The target was a bacterial polymerase beta nucleotidyltransferase domain-containing protein, possibly just one domain of it.

Target sequence: MRALKRETILEEVKRIVLSYLQDIDATVYLFGSWARGRERATSDIDVAVAYSVPLPKGTLSRIRMALEESNIPYRVEVVDLTHSDEVFRQKVKQEGIIWKG

Starting minibinder: MTIDELIRLIRRYIRRYPDRPEIREFLERAVKLLERARRGEIRYSIPSFVRRILRFFEDFVHEYLNQ

A model of the two together, with the target as the first chain:
């Protein structure tokens, strides 16, 4: 039961995020407790977006808005990995699950 | 800041850019979320939700309108 609900939730988060990045050269990771399979009922779903060419204006804002409008029952944090510190960026790259390459 | 104060702030920005429908669309979506929260249809405490939407609004304004 929990595994099926978990998979359905993550698929919807992924669908929303990737719908805004289809023609954009960006890498997307799931990271944090949901990536490790250790999420609790209050755990945020953590998603990171890395890019080498600037995203179109408002891309991350539109993703965050769409996630907030959805029926996903968890807070989803979308992190700009490109402007994160290097230690954090390497940890996400090493431990995260790639949703888009 | 209260829900109503944030709605009024966002609507002021919508009014300022009448020829930019993409800006209007994004900001109206933010207002609709705040209206859901006013009706009790939220996943967070009201102060936490207001801060989150204010951040989305501020990020949008900074990135999209400051050119």
């Amino acid at each position: 039961m929990r595994a099926l609900k978990r998979e359905t939730i993550l698929e919807e988060v992924k669908r929303i995020v990737l719908s805004y990045l289809q023609d954009i050269d960006a890498t997307v990771y799931l990271f944090g407790s949901w990536a490790r399979g250790r999420e609790r009922a209050t755990s945020d779903i953590d998603v990171a977006v890395a890019y080498s060419v600037p995203l179109p204006k408002g891309t991350l804002s539109r993703i965050r808005m769409a996630l907030e409008e959805s029926n996903i029952p968890y807070r989803v944090e979308v992190v700009d990995l490109t402007h994160s510190d290097e230690v954090f960026r390497q940890k996400v790259k090493q431990e995260g699950i790639i949703w888009k390459g | 800041m209260t829900i109503d104060e944030l709605i009024r702030l966002i609507r002021r920005y919508i009014r300022r850019y009448p020829d930019r429908p993409e800006i209007r669309e994004f900001l109206e979506r933010a207002v609709k979320l705040l209206e859901r929260a006013r009706r009790g249809e939220i996943r967070y405490s009201i102060p936490s939700f207001v801060r989150r939407i204010l951040r989305f609004f501020e990020d949008f304004v900074h990135e999209y309108l400051n050119q």

Every structure and binding effect here was predicted by computation, and none was measured in an experiment.

## Variant 1: position 52

If the binder carried Arg52Tyr, it was predicted to bind far less strongly than its parent, the starting design. Arg52, on the binder's third helix, had formed salt bridges with the target's Glu68 and Glu77, hydrogen-bonded to the backbone of Val76 and lain against the like-charged Arg75. Tyrosine gave no reliable pose, so we could only infer that this acidic spot needed the positive charge or flexible reach of arginine.

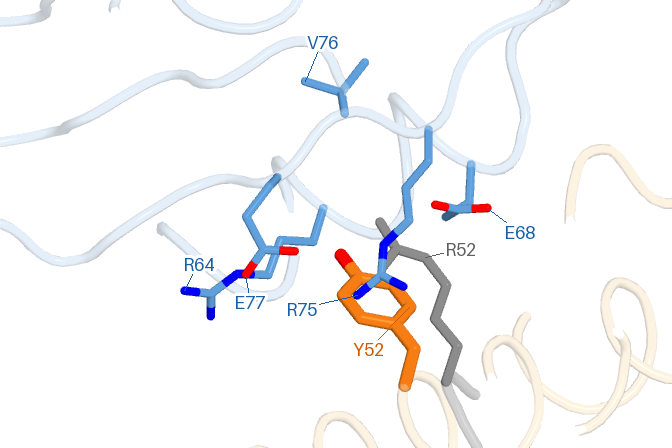
Arg52Tyr near the target's Glu68, Arg75, Val76 and Glu77, with the old side chain gray, the new one orange and target residues blue. Each close-up shows one of several predicted models, with close polar atoms joined by dashes; only those that persist from model to model count as bonds in the text.

## Variant 2: position 63

Once Glu63Asp was in the sequence, predicted affinity was about unchanged. The shorter acid, late in the third helix, no longer rested against the target's Lys57 but kept the hydrogen bond to the backbone of Gly58. The extra length of glutamate seemed dispensable, and the parent stayed as it was.

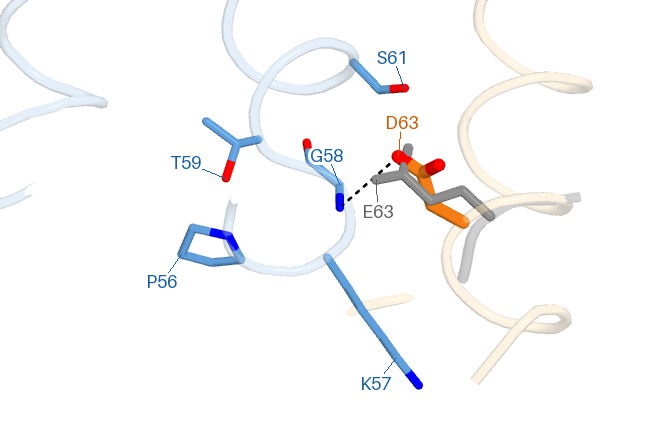
Glu63Asp beside the target's Lys57, Gly58 and Ser61.

## Variant 3: positions 55 and 56

Together, Arg55Ala and Phe56Trp left the binder holding the target much less tightly in the prediction. Both sat on the third helix. Alanine gave up a salt bridge to the target's Glu77. Phenylalanine had lain against the target's Arg64 and Glu68, whereas tryptophan met Ser61, Arg64 and Met65 and hydrogen-bonded to the Ser61 backbone. The binder's Glu63 also slipped off the target's Lys57. The larger ring may have shifted the helix, but either mutation could have been responsible.

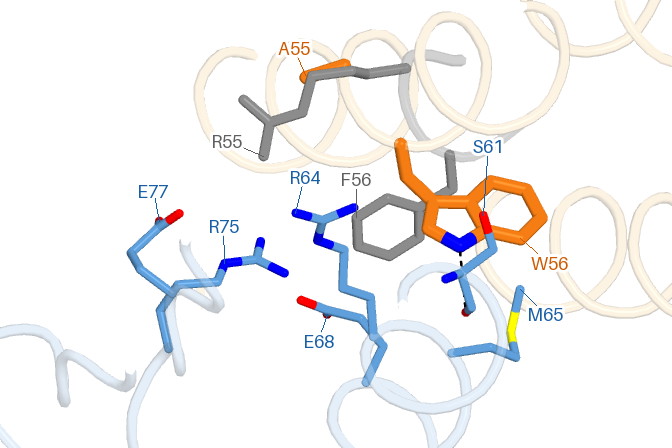
Arg55Ala and Phe56Trp with the target's Ser61, Arg64, Met65, Glu68, Arg75 and Glu77.

## Variant 4: positions 25 and 56

The double mutant with Glu25Arg and Phe56Gln was classified, by prediction, as strongly affinity-reducing. Position 25, on the second helix, made no lasting target contact with either charge. Gln56 stayed against the target's Arg64 but lost Glu68. Giving up a hydrophobic side chain at the interface was a plausible cause, though the charge reversal could also have mattered.

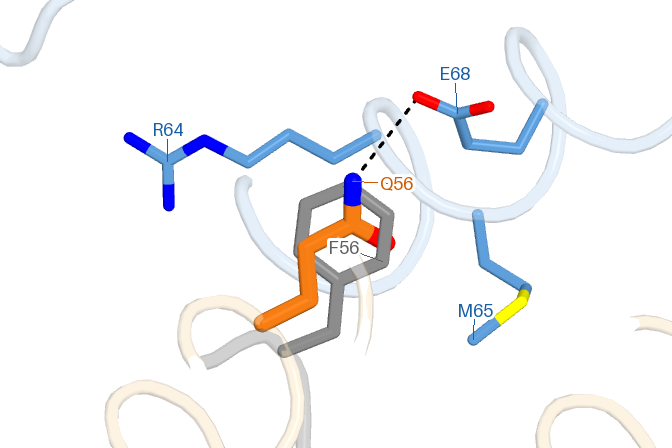
Phe56Gln facing the target's Arg64, Met65 and Glu68.

## Variant 5: position 29

Arg29Tyr, in the binder's second helix, greatly weakened predicted binding. Arginine had done two jobs, leaning on the target's Met65 and Glu69 while forming a salt bridge with the latter. Tyrosine could offer a nonpolar surface but no positive charge, which may explain why this variant had no dependable pose.

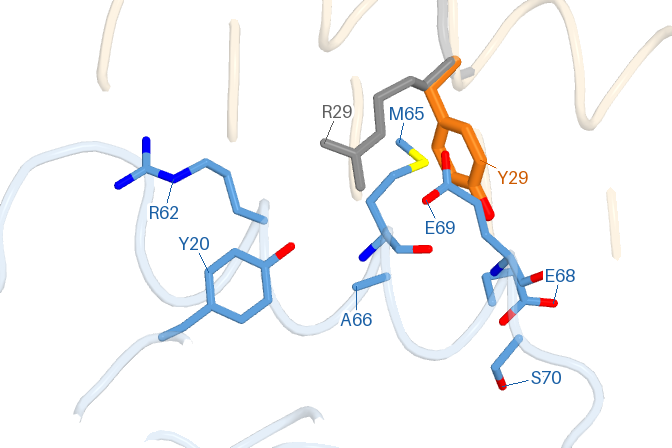
Arg29Tyr laid onto the parent's pose, near the target's Met65 and Glu69.

## Variant 6: position 55

For the Arg55Lys variant, the modelled interface bound about as well as the parent's. Arginine had paired with the target's Glu77 while sitting close to the positive Arg75, and lysine made no persistent contact. Perhaps attraction and repulsion had roughly cancelled. That cast suspicion on the tryptophan in variant 3, although lysine, unlike alanine, preserved the charge.

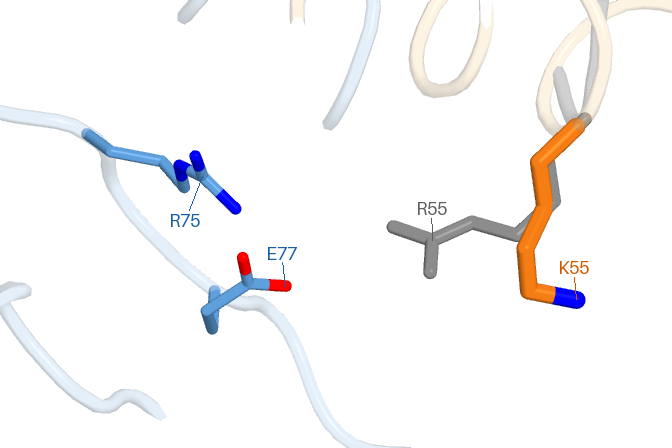
Arg55Lys near the target's Arg75 and Glu77.

## Variant 7: position 56

If the binder took Phe56Ile, it was expected to bind more strongly. Isoleucine kept the contact with the target's Arg64 and exchanged Glu68 for Met65, while the binder's Leu33 let go of that methionine. A compact, branched hydrocarbon plausibly fitted against Met65 and the nonpolar stem of Arg64 better than a broad ring did. This variant became the parent.

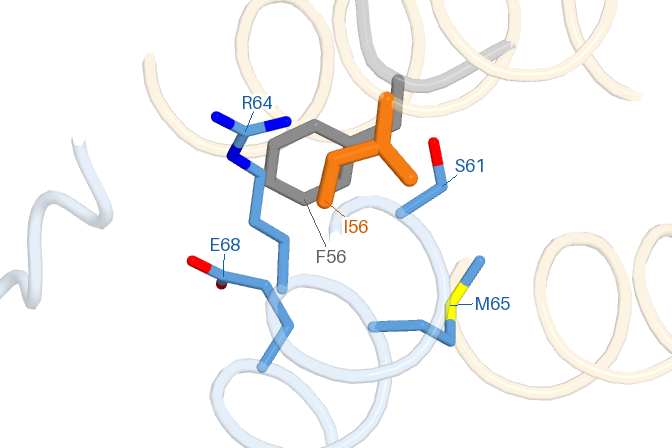
Phe56Ile with the target's Ser61, Arg64, Met65 and Glu68.

## Variant 8: position 60

Once Phe60Gln was added to the new parent, computed affinity was far lower. Phe60, one turn along the third helix from Ile56, had rested on the target's Ser61. With glutamine, no trustworthy pose emerged. A serine might seem to invite a polar partner, but the result suggested that cover from a ring mattered more.

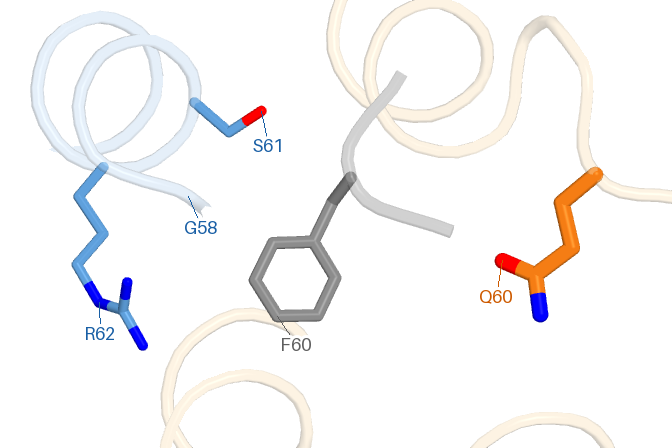
Phe60Gln laid onto the parent's pose, beside the target's Gly58, Ser61 and Arg62.

## Variant 9: position 26

Phe26Tyr left the binder gripping much less tightly, according to the prediction. This second-helix ring still lay against the target's Ser61, Arg62 and Met65, and it gained hydrogen bonds to Ser61 and its backbone. The binder's Ile56 also gained a backbone hydrogen bond with that serine, but its Phe60 lost contact there. The added hydroxyl may have displaced Phe60, or been costly to pull out of water.

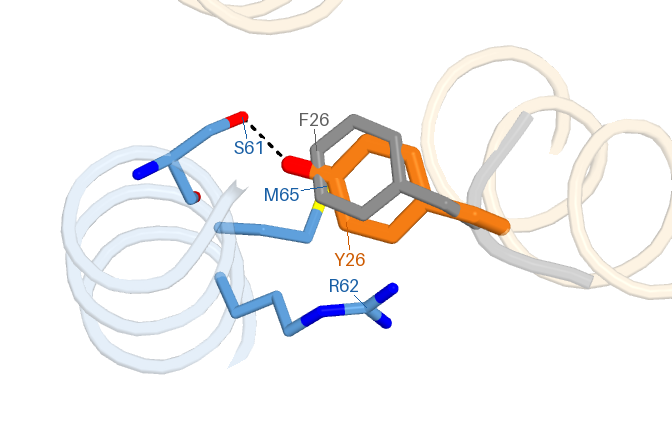
Phe26Tyr against the target's Ser61, Arg62 and Met65.

## Variant 10: position 36

The Arg36Asn mutant was classed as roughly neutral for predicted affinity. Arg36, late in the second helix, had only grazed the target's Glu69, and asparagine made no regular contact. The binder's Arg43 settled against the target's Glu68. Position 36 apparently had little to lose, and the parent was retained.

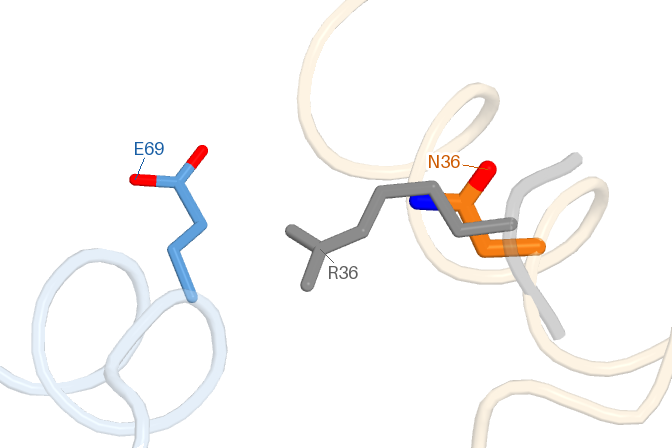
Arg36Asn near the target's Glu69.

## Variant 11: position 60

Phe60Tyr left predicted binding essentially as it was and was not carried forward. Tyrosine rested on the target's Ser61 just as phenylalanine had, and the binder's Arg29 gained packing against the target's Glu69. Set beside the glutamine result, this suggested that the ring was the useful feature. Unlike position 26, this site had accepted a hydroxyl.

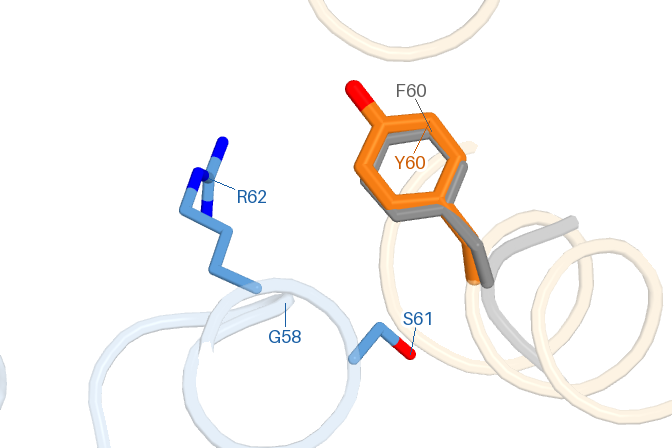
Phe60Tyr beside the target's Gly58, Ser61 and Arg62.

## Variant 12: positions 33 and 36

For the variant combining Leu33Asn and Arg36His, the interface was predicted to bind worse. Leu33, on the second helix, had lain across the target's Glu68 and Glu69. Asparagine kept only Glu69, adding a hydrogen bond to it, and His36 made no stable contact. New contacts from the binder's Arg29, Ile53 and Tyr64 did not compensate. Since position 36 had tolerated asparagine, losing leucine's nonpolar surface was the likelier cause, though it was not tested alone.

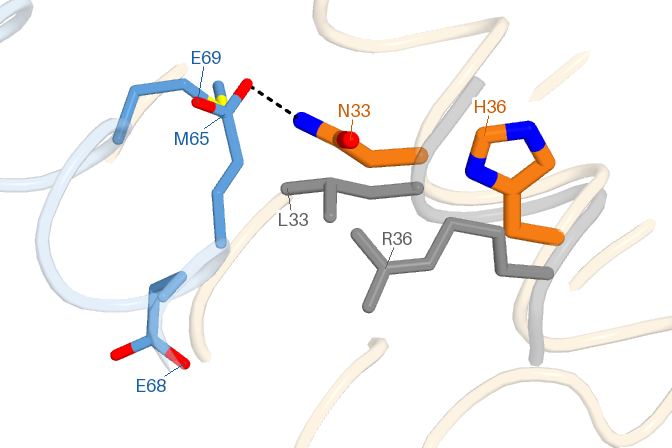
Leu33Asn and Arg36His with the target's Met65, Glu68 and Glu69.

## Variant 13: position 56

If the binder carried Ile56Tyr, it was predicted to bind less strongly. Tyrosine lay against the target's Arg64 and Glu68, as the original phenylalanine had, and hydrogen-bonded to Glu68. It lost Met65, however, and the binder's Arg52 stopped packing against the target's Glu68. The hydrogen bond seemed a poor exchange for the fit of isoleucine.

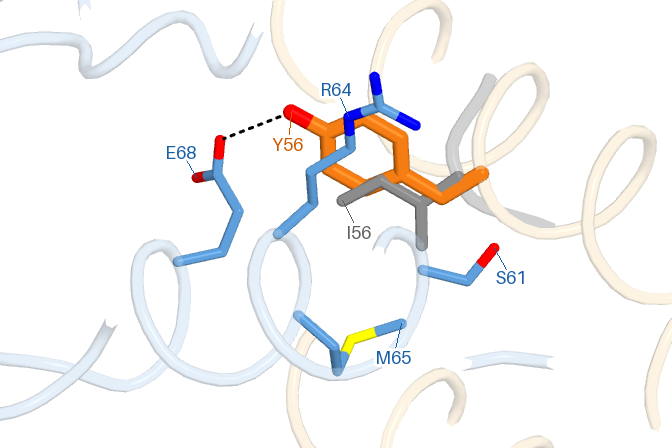
Ile56Tyr facing the target's Ser61, Arg64, Met65 and Glu68.

## Variant 14: position 36

Once Arg36Lys was in place, expected affinity stayed about the same. Lysine gave up arginine's glancing contact with the target's Glu69, and the binder's Tyr44 lost its hydrogen bond to the target's Glu68. Neither interaction appeared important, and the parent was kept.

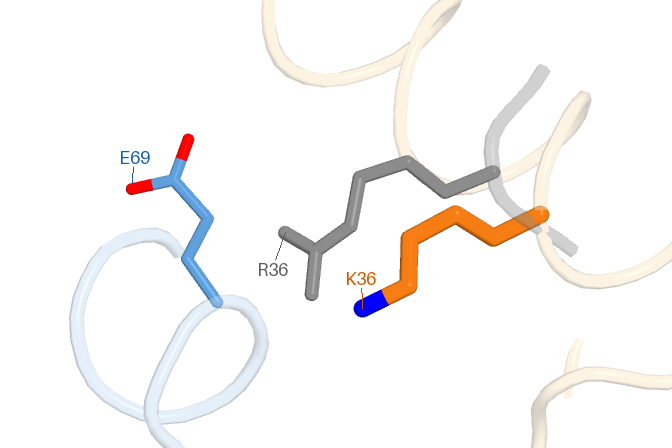
Arg36Lys near the target's Glu69.

## Variant 15: positions 48 and 56

Ser48Ala with Ile56Gln left the modelled binder attached far less tightly. Position 48, early in the third helix, had no consistent target contact before or after. Where isoleucine had sat against the target's Arg64 and Met65, glutamine merely brushed those residues and Glu68. The binder's Leu33 and Arg43 picked up the target's Met65 and Pro73, respectively. Both variants containing Gln56 had now fared badly, which pointed to lost hydrophobic packing, although each carried a second mutation.

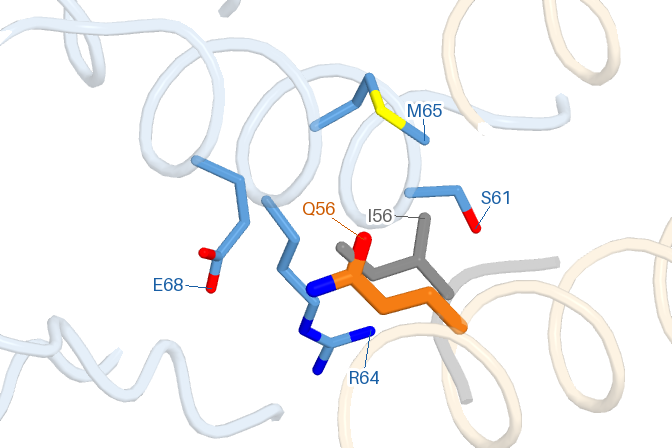
Ile56Gln with the target's Ser61, Arg64, Met65 and Glu68.

## Variant 16: position 60

The Phe60Asp mutant was classified as sharply reducing predicted affinity. The ring that had covered the target's Ser61 was gone, and no credible pose was found. Aspartate, small and strongly hydrated, presumably failed to replace that surface, much as glutamine had.

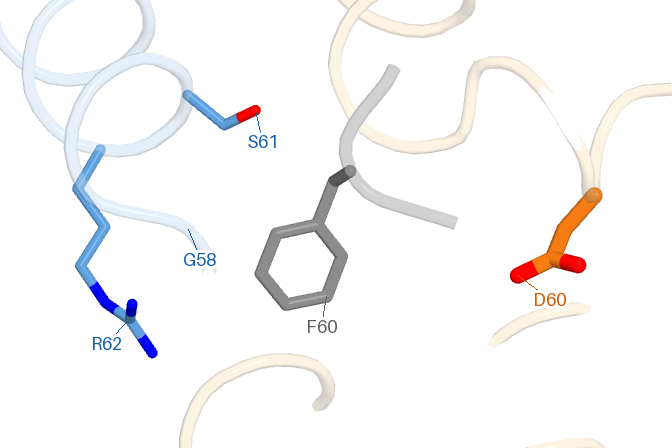
Phe60Asp laid onto the parent's pose, beside the target's Gly58, Ser61 and Arg62.

## Variant 17: positions 44 and 49

Tyr44Ser and Phe49Leu together strengthened predicted binding, and both were kept. Serine, in the loop before the third helix, dropped tyrosine's hydrogen bond to the target's Glu68. Leu49, within that helix, only skimmed Glu68, as phenylalanine had.

These local contacts did not explain the gain, but others shifted. The binder's Ile53 reached the target's Met65, Ile56 reached Ser61, and Tyr64 hydrogen-bonded to the backbone of Lys57. The binder's Arg52 released the target's Val76 and Glu77. Smaller side chains may have let the helix settle differently, but neither mutation could be credited alone.

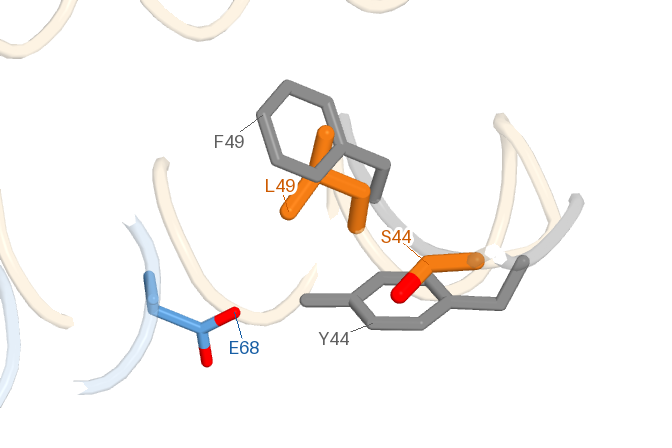
Tyr44Ser and Phe49Leu near the target's Glu68.

## The final design and its lessons

The best design overall carried Tyr44Ser, Phe49Leu and Phe56Ile. It was predicted to bind far better than the starting binder, with a confidently modelled interface.

Final sequence: MTIDELIRLIRRYIRRYPDRPEIREFLERAVKLLERARRGEIRSSIPSLVRRILRIFEDFVHEYLNQ

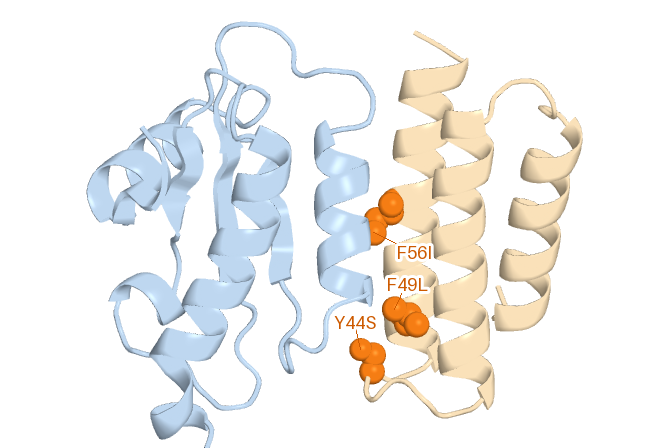
The whole final complex, with the target pale blue, the binder pale orange and side chains that differ from the start as orange spheres.

The predictions favored hydrophobic cover over the target's helix around Ser61 and Met65. The binder's Phe26, Ala30, Ile53 and Ile56 gathered on that methionine, with Phe60 covering the serine. Position 26 preferred phenylalanine to tyrosine, position 56 did best with the compact isoleucine, and position 60 accepted either phenylalanine or tyrosine.

Beside that patch, the predictions favored arginines at binder positions 29 and 52, paired with the target's Glu69 and Glu68, and probably leucine at 33, lying across both acids. The binder's Glu63 and Tyr64 held the target's loop at Lys57 and Gly58, with aspartate also serving at 63. Binder positions 36 and 55 tolerated some substitution, and smaller residues at 44 and 49 helped as a pair.

The changes to avoid, on these predictions, were tyrosine in place of either paired arginine, glutamine or aspartate at 60, and bulky rings or, probably, glutamine at 56. Above all, they argued against trading nonpolar packing for an extra hydrogen bond.